The starting design is a 92-residue helical minibinder that lays its first and third helices against a largely helical patch of a DRTGG domain-containing protein from the PVC group. Every structure and every statement about binding here comes from computation, not experiment.

Target sequence: MNLNHLLESARSETLWSTPDLGRAEVRHVIASDLMSDVLMVDIDHPLLLTSLVSDQALRTAHVVGAAGVLIANGKTPPDDMLDLARELGIPLARTPLSKFDAAVALGKALGK

Starting binder: SSLEELIELMKEIVKPIREFLKAYKKKKSLKALEKVVDRFEDKYDDFLDELEEEEENEEDDDEEEEDIIEFAKEFSEVFEIFLKMFKKQVSQ

Predicted starting complex, target first:
């Protein structure tokens, strides 16, 4: 499923992306605030779902090759996090849903 | 050495971590798992050498450099945990 369609399933607002990055295929979501959990999954190009608004989430996404970062709970990332997302080329979005409700919506969209 | 090299070494460590998890899930032999752990450890040693060099050469007035080095230090703690866990698995 392409990233844009997956993000729509979770009521997401895209904060930064490009048309090409939004068309990337995403088959898995990792719902965690812990970088060790992200490393435990043998998954190419996951969507990272987090409740944290920190540069660490983006740098982790960059190192592990995530397709994007989705921030739960309607949080607004600071401007420097948006700047880093653009610098690293990692789509950044947010959703009003809780991390659990977003994970359920994304899982249903992926047929899980 | 550059900060870009540090980041690339971190990316290179993610690969054997994922290879181990995949091989372990598929119930590969202990010998196969041990080869992956050896690659992980080799890459981790290269990363630690580069991290030490970047820490020694760190300039106090470069905030981005400090942020990247701190991120790498935090990630090294995670890498260490995985390496210890994987070594324990192949020693059985």
């Amino acid at each position: 499923m392409n990233l844009n369609h997956l993000l729509e399933s979770a009521r997401s607002e895209t904060l930064w992306s490009t048309p090409d990055l939004g068309r990337a295929e995403v088959r898995h979501v990792i719902a965690s605030d812990l970088m060790s959990d992200v490393l435990m999954v043998d998954i190419d190009h996951p969507l990272l779902l987090t409740s944290l608004v920190s540069d660490q989430a983006l740098r982790t996404a960059h190192v592990v090759g995530a397709a994007g970062v989705l921030i739960a709970n309607g949080k607004t990332p600071p401007d420097d996090m948006l700047d880093l997302a653009r610098e690293l080329g990692i789509p950044l979005a947010r959703t009003p849903l809780s991390k659990f409700d977003a994970a359920v919506a994304l899982g249903k969209a992926l047929g899980k | 050495s550059s900060l870009e090299e540090l980041i690339e070494l971190m990316k290179e460590i993610v690969k054997p971590i994922r290879e181990f998890l995949k091989a372990y899930k598929k119930k590969k032999s202990l010998k196969a798992l041990e080869k992956v752990v050896d690659r992980f450890e080799d890459k981790y040693d290269d990363f630690l050498d580069e991290l030490e060099e970047e820490e020694e050469n760190e300039e106090d007035d470069d905030e981005e450099e400090e942020d990247i080095i701190e991120f790498a230090k935090e990630f090294s703690e995670v890498f260490e945990i995985f390496l210890k866990m994987f070594k324990k698995q192949v020693s059985q």

On binder helix 3, Phe71, Phe75, Val78, Phe79 and Phe82 cover a mostly nonpolar target surface formed by Met35, Leu39, Met40, Thr60 and Val63. On helix 1, Lys11 hydrogen-bonds to target His62, Arg18 to the backbone of target Val64, and Lys22 forms a salt bridge with target Asp42. All mutations are in the binder, each trial building on the best design so far.

Trial 1 changes lysine 11 to glutamine, phenylalanine 71 to tyrosine and phenylalanine 82 to alanine, and is predicted to weaken binding. The binder sits differently: residue 71 leaves its site between target Met35 and Val63 for Glu87. Gln11 loses target His62 and Val63, and the small Ala82 keeps Leu39 but not Met40. Thinner contact at both ends may let the binder shift.

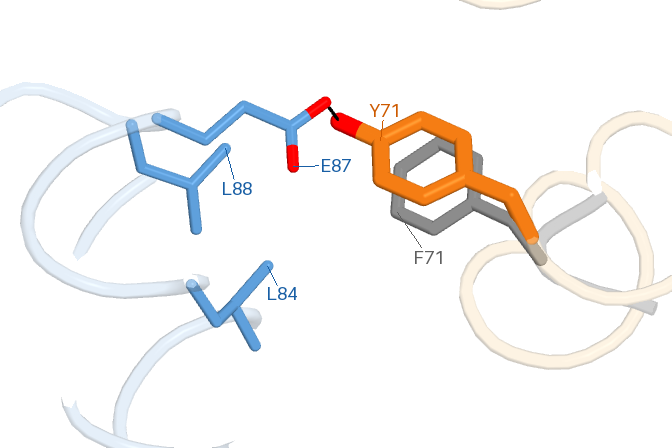
Phenylalanine 71 to tyrosine near target Leu84, Glu87 and Leu88, with the old binder laid onto the new pose, the old side chain gray, the new one orange and target residues blue. Here and below, any dashes link polar atoms that lie close in one sampled model; the text follows the consensus of the predictions, so the two can differ.

In trial 2, leucine 21 to phenylalanine, lysine 22 to arginine and phenylalanine 71 to tryptophan leave predicted binding about the same. Phe21 still touches target Met40, and Arg22 preserves the salt bridge to Asp42. Trp71 gives up target Met35 but hydrogen-bonds to Thr60, while binder Glu64 pairs with target Arg59. Gains and losses may cancel, and the starting design stays.

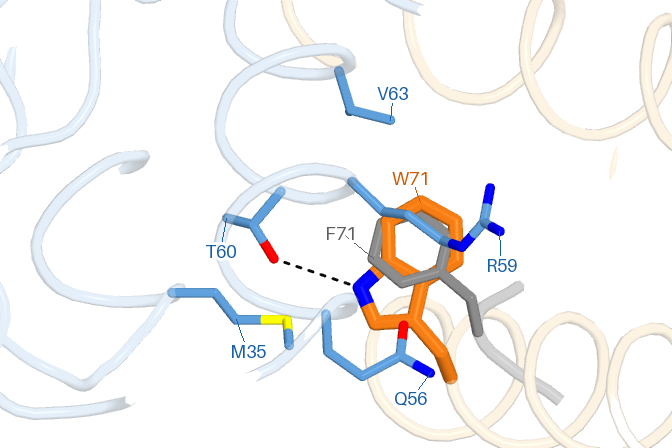
Phenylalanine 71 to tryptophan among target Met35, Gln56, Arg59, Thr60 and Val63.

Trial 3 combines isoleucine 17 to alanine, leucine 21 to glutamine and phenylalanine 71 to tyrosine, and the modelled interaction gets stronger. Tyr71 stays against target Gln56, Arg59 and Thr60, adding a hydrogen bond to Thr60. Ala17 meets target Met40, and Gln21 bonds to that residue's backbone, which a leucine side chain cannot do. Binder Arg18 trades the target's Val64 backbone for that of Val38 and Leu39. The new polar contacts plausibly help, though credit cannot be divided. All three mutations are carried forward.

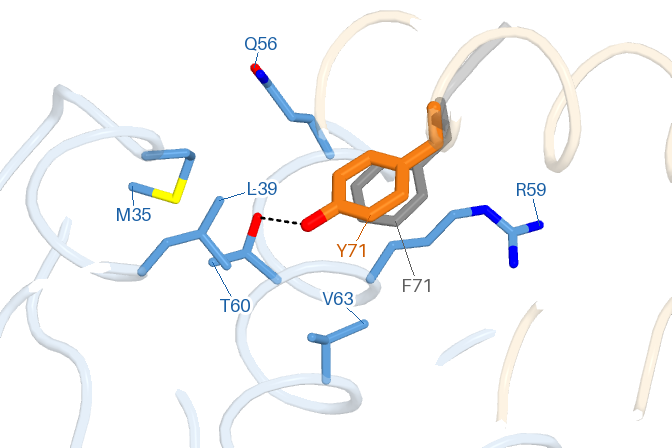
Phenylalanine 71 to tyrosine, with target Met35, Leu39, Gln56, Arg59, Thr60 and Val63.

Isoleucine 7 to threonine and alanine 17 to glycine, in trial 4, are computed to be unfavorable. Residue 7 only grazes target His62 either way. Without its methyl group, residue 17 scarcely reaches target Met40, and binder Gln21 loses its backbone bond there. Glycine may also loosen the helix. Neither mutation is kept.

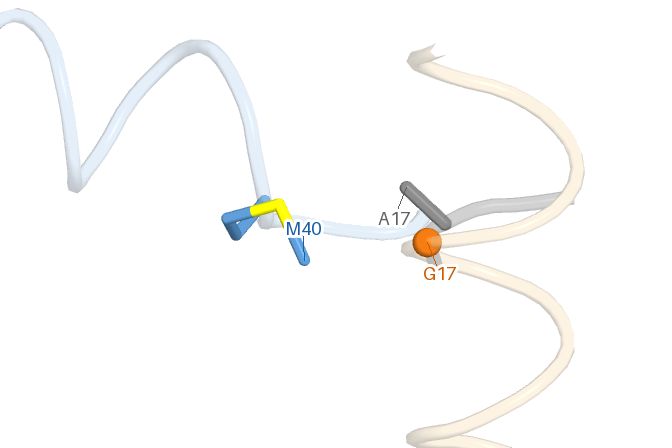
Alanine 17 to glycine beside target Met40.

Trial 5, isoleucine 68 to glutamine with glutamate 74 to isoleucine, is predicted to impair binding severely. No reliable placement of the binder emerges. The original residues only brushed target Arg59 and Gln56, respectively, so their contacts do not explain a loss this large.

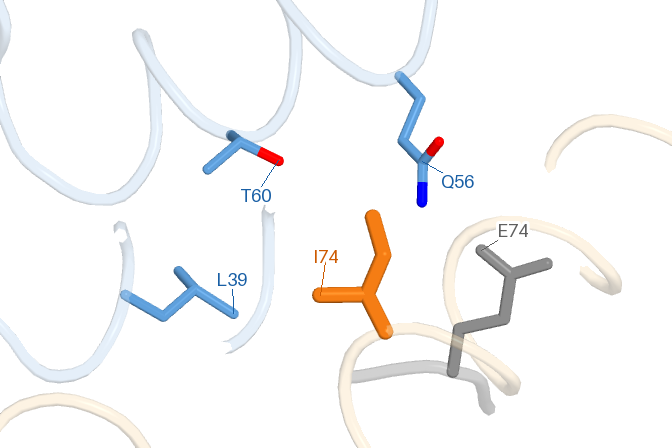
Glutamate 74 to isoleucine near target Leu39, Gln56 and Thr60.

With alanine 17 to aspartate and isoleucine 68 to glutamate, trial 6 is predicted to bind far worse. The binder's position becomes uncertain. Aspartate brings a charge where alanine lay against the nonpolar target Met40, while Glu68, formerly in slight contact with target Arg59, adds acid to an already acidic stretch of binder. Either could be costly.

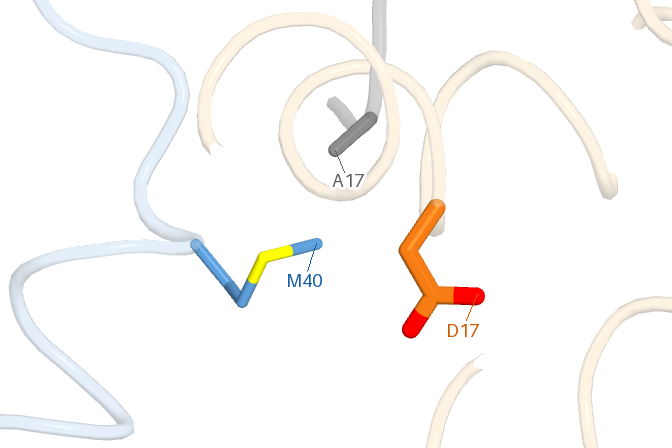
Alanine 17 to aspartate by target Met40, with the variant laid onto the earlier design's pose.

Trial 7 makes glutamate 63 to lysine, aspartate 67 to glycine and glutamate 80 to leucine, and the modelled interaction gets much weaker. Gly67 removes both a salt bridge to target Arg59 and a likely repulsion from target Asp55. Binder positions 63 and 80 have no lasting target contact before or after. Binder Phe75 gains contacts, but helix 1 loses links to target Val38, His62 and Val63, suggesting an indirect effect on how the binder sits.

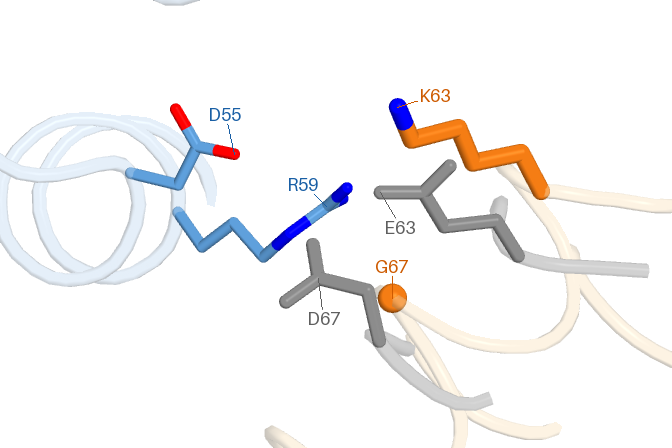
Aspartate 67 to glycine and glutamate 63 to lysine, with target Asp55 and Arg59.

Aspartate 67 to glutamine, tyrosine 71 to phenylalanine and phenylalanine 82 to serine make up trial 8, which is predicted to weaken binding greatly. Gln67 only skims target Asp55 and Arg59. Phe71 stays in its site and reaches target Val63, but has no hydroxyl for Thr60. Ser82 largely lets go of target Met40. The lost hydrogen bond and reduced nonpolar cover are both plausible causes.

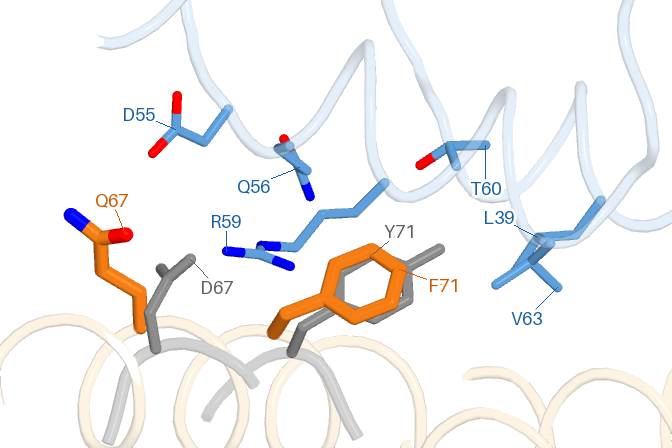
Tyrosine 71 to phenylalanine and aspartate 67 to glutamine near target Asp55, Gln56, Arg59, Thr60 and Val63.

In trial 9, methionine 10 to phenylalanine and lysine 11 to glutamine are computed to be highly unfavorable. The complex has no dependable arrangement. Both original residues lay against target Val63, and Lys11 also bonded to His62. A rigid ring and a shorter, neutral side chain may fit this edge less well than two long, flexible ones.

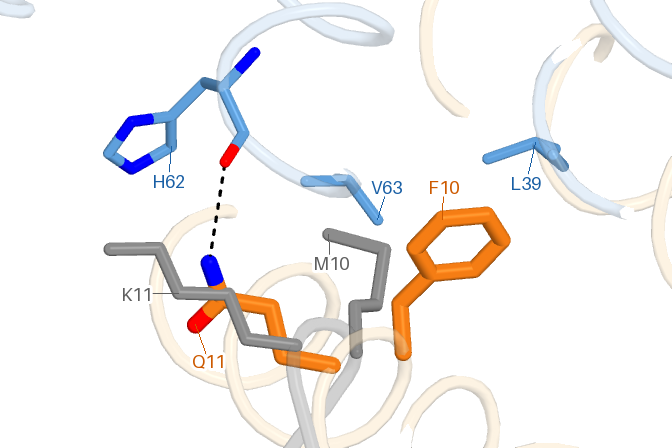
Lysine 11 to glutamine and methionine 10 to phenylalanine near target Leu39, His62 and Val63.

Trial 10 pairs lysine 22 to tyrosine with tyrosine 71 to threonine, and predicted binding is far worse. Where the binder sits is unresolved. Tyr22 cannot form the salt bridge to target Asp42. Thr71 retains a hydroxyl but is probably too short to replace the ring against target Gln56, Arg59 and Thr60.

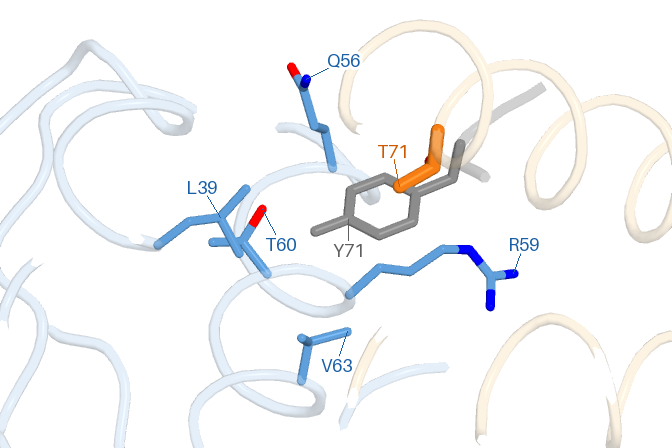
Tyrosine 71 to threonine facing target Leu39, Gln56, Arg59, Thr60 and Val63.

Arginine 18 to glutamine, phenylalanine 75 to methionine and valine 78 to histidine, in trial 11, are predicted to impair binding sharply. Arg18 had hydrogen-bonded to the target backbone at Val38, Leu39, Val41 and Ile43; Gln18 retains only the bond to Val41. Arginine's broad, charged tip suits the carbonyls exposed where a helix runs into a loop, making this a likely source of the loss. Met75 still meets target Leu39, while His78 gives up Leu39 and bonds to Ser36.

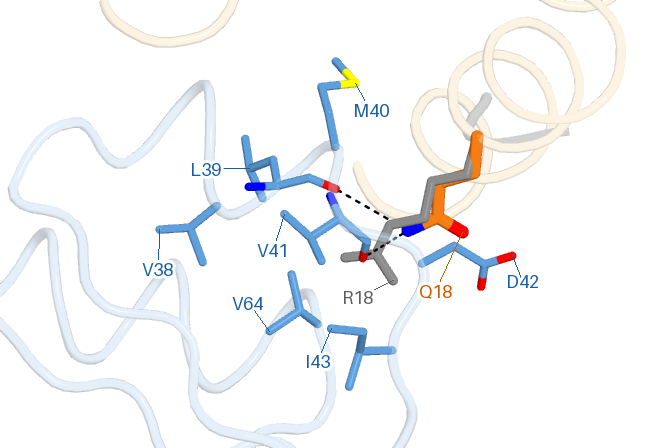
Arginine 18 to glutamine beside the target stretch from Val38 to Ile43, and Val64.

Trial 12 introduces tyrosine 71 to arginine and glutamate 74 to aspartate, and the modelled interaction becomes much weaker. No trustworthy binding position is found. Arg71 would replace an aromatic ring with a positive charge beside target Arg59, a probable mismatch. Asp74 shortens a side chain that was only just reaching target Gln56.

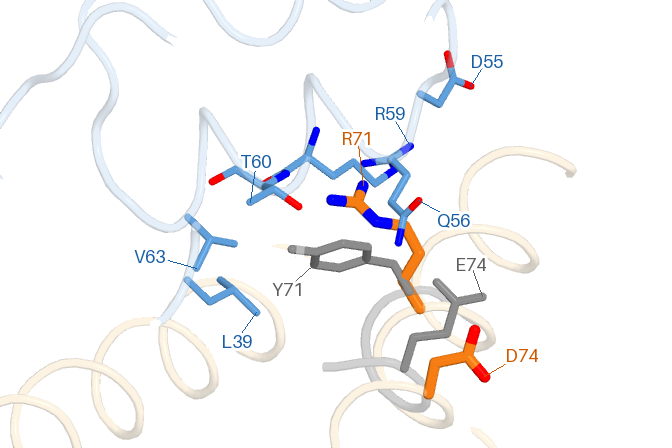
Tyrosine 71 to arginine and glutamate 74 to aspartate near target Asp55, Gln56, Arg59 and Thr60, with the variant laid onto the earlier design's pose.

Aspartate 67 to glycine and phenylalanine 79 to leucine, in trial 13, are predicted to strengthen binding. Residue 67 again sheds its interactions with target Asp55 and nearly all with Arg59, and residue 79 withdraws from target Met40. Binder Tyr71 and Phe75 now reach target Met35 and binder Glu74 bonds to Gln56, although binder Lys11 loses its bond to His62 and Ala17 leaves Met40. Smaller side chains may let helix 3 settle better. Gly67 also appeared in trial 7, so its value is uncertain or depends on its partners. Both mutations are carried forward.

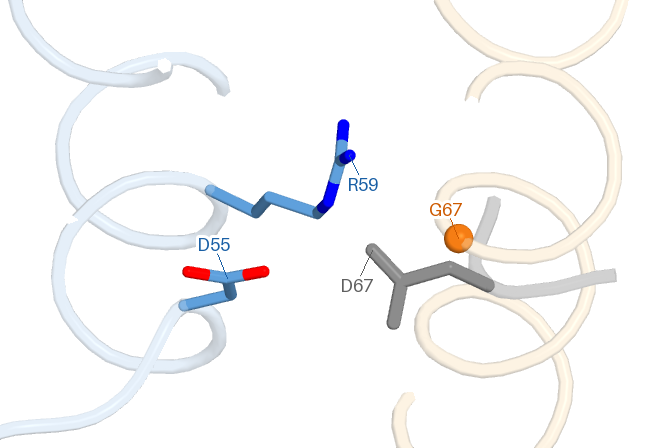
Aspartate 67 to glycine near target Asp55 and Arg59.

Trial 14, with aspartate 60 to lysine, glutamate 64 to tyrosine and isoleucine 68 to phenylalanine, is predicted to bind much worse. The binder cannot be placed with confidence. Its loop residue Asp60 had no stable target contact, Glu64 lay near the like-charged target Glu87, and Ile68 grazed target Arg59. These contacts leave the result unexplained, though two new rings might crowd the edge.

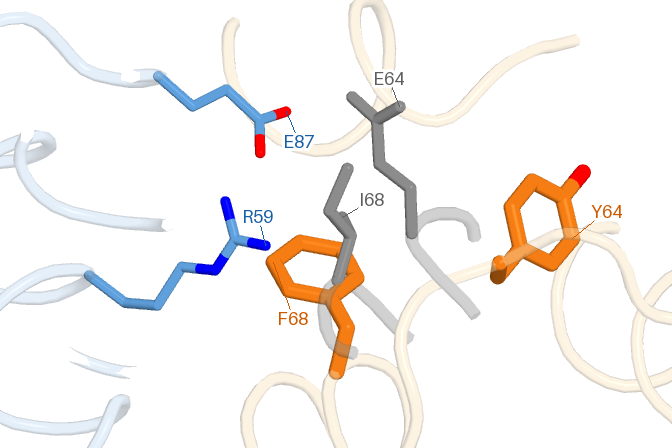
Glutamate 64 to tyrosine and isoleucine 68 to phenylalanine, with target Arg59 and Glu87.

In trial 15, lysine 11 to glutamine and glutamate 64 to tyrosine are computed to be strongly unfavorable. Locally both look reasonable: Gln11 keeps target Val63 and bonds to the His62 backbone, and Tyr64 rests against target Glu87 without the charge repulsion. However, binder Arg18 loses its bond to target Val38, Tyr71 its close fit against Thr60, and Phe75 its contact with Met35. Gains at the rim seem to come at the center's expense.

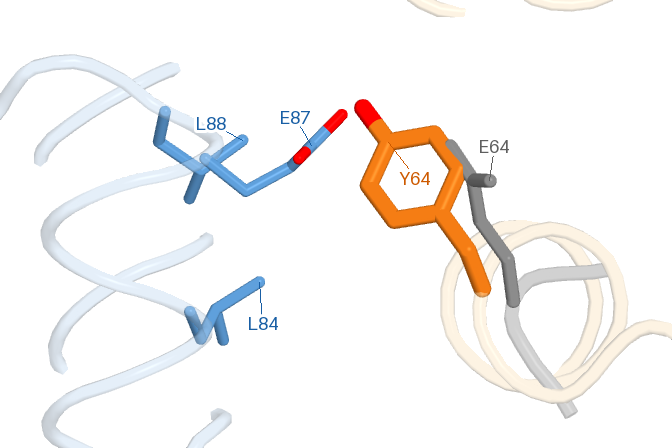
Glutamate 64 to tyrosine near target Leu84, Glu87 and Leu88.

Glutamate 5 to histidine and phenylalanine 40 to lysine, in trial 16, are predicted to weaken binding drastically. No convincing complex forms, although neither original residue was in sustained contact with the target. Binder Phe40, on helix 2, may support the binder's own core, which a charged lysine would disrupt.

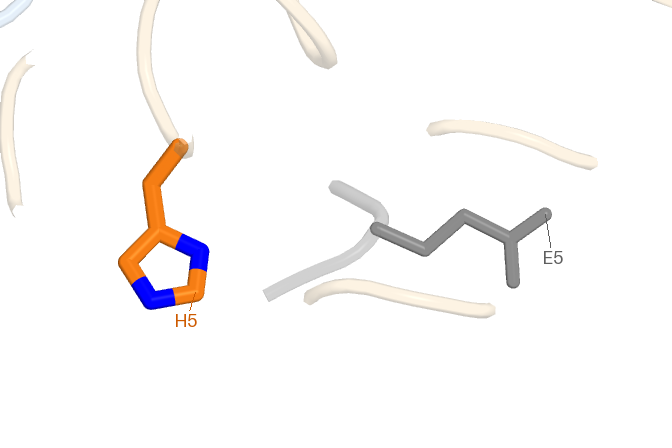
Glutamate 5 to histidine, with the variant laid onto the earlier design's pose and no target residue close enough to draw.

The best design overall comes from trial 13 and carries Ala17, Gln21, Gly67, Tyr71 and Leu79. It is predicted to bind far better than the start, with a confidently modelled interface.

Final binder: SSLEELIELMKEIVKPAREFQKAYKKKKSLKALEKVVDRFEDKYDDFLDELEEEEENEEDDDEEEEGIIEYAKEFSEVLEIFLKMFKKQVSQ

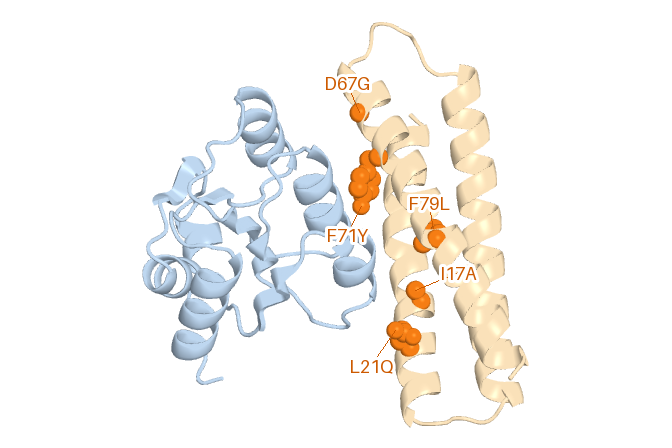
The whole final complex, with the target pale blue, the binder pale orange and side chains that differ from the start as orange spheres.

Because mutations always came in groups, the preferences at single positions remain inferences. The predictions favor nonpolar cover over target Met35, Leu39 and Met40, supplied by binder Phe75, Val78, Phe82 and Phe86. At binder position 71 they favor an aromatic ring that can also hydrogen-bond to target Thr60: tyrosine is retained, and tryptophan appears tolerated. On helix 1 they favor arginine at 18 for the target backbone around Val38 to Val41, a positive charge at 22 for target Asp42, alanine at 17 with glutamine at 21 near target Met40, and methionine and lysine at 10 and 11 against target Val63.

The predictions disfavor combinations that shrink binder residue 82, put threonine or arginine at 71, place glycine or aspartate at 17, or add charge to the binder's likely core. Tyrosine at 64 also features only in designs predicted to bind worse, so relieving the repulsion at that rim seems less valuable than keeping the central contacts seated.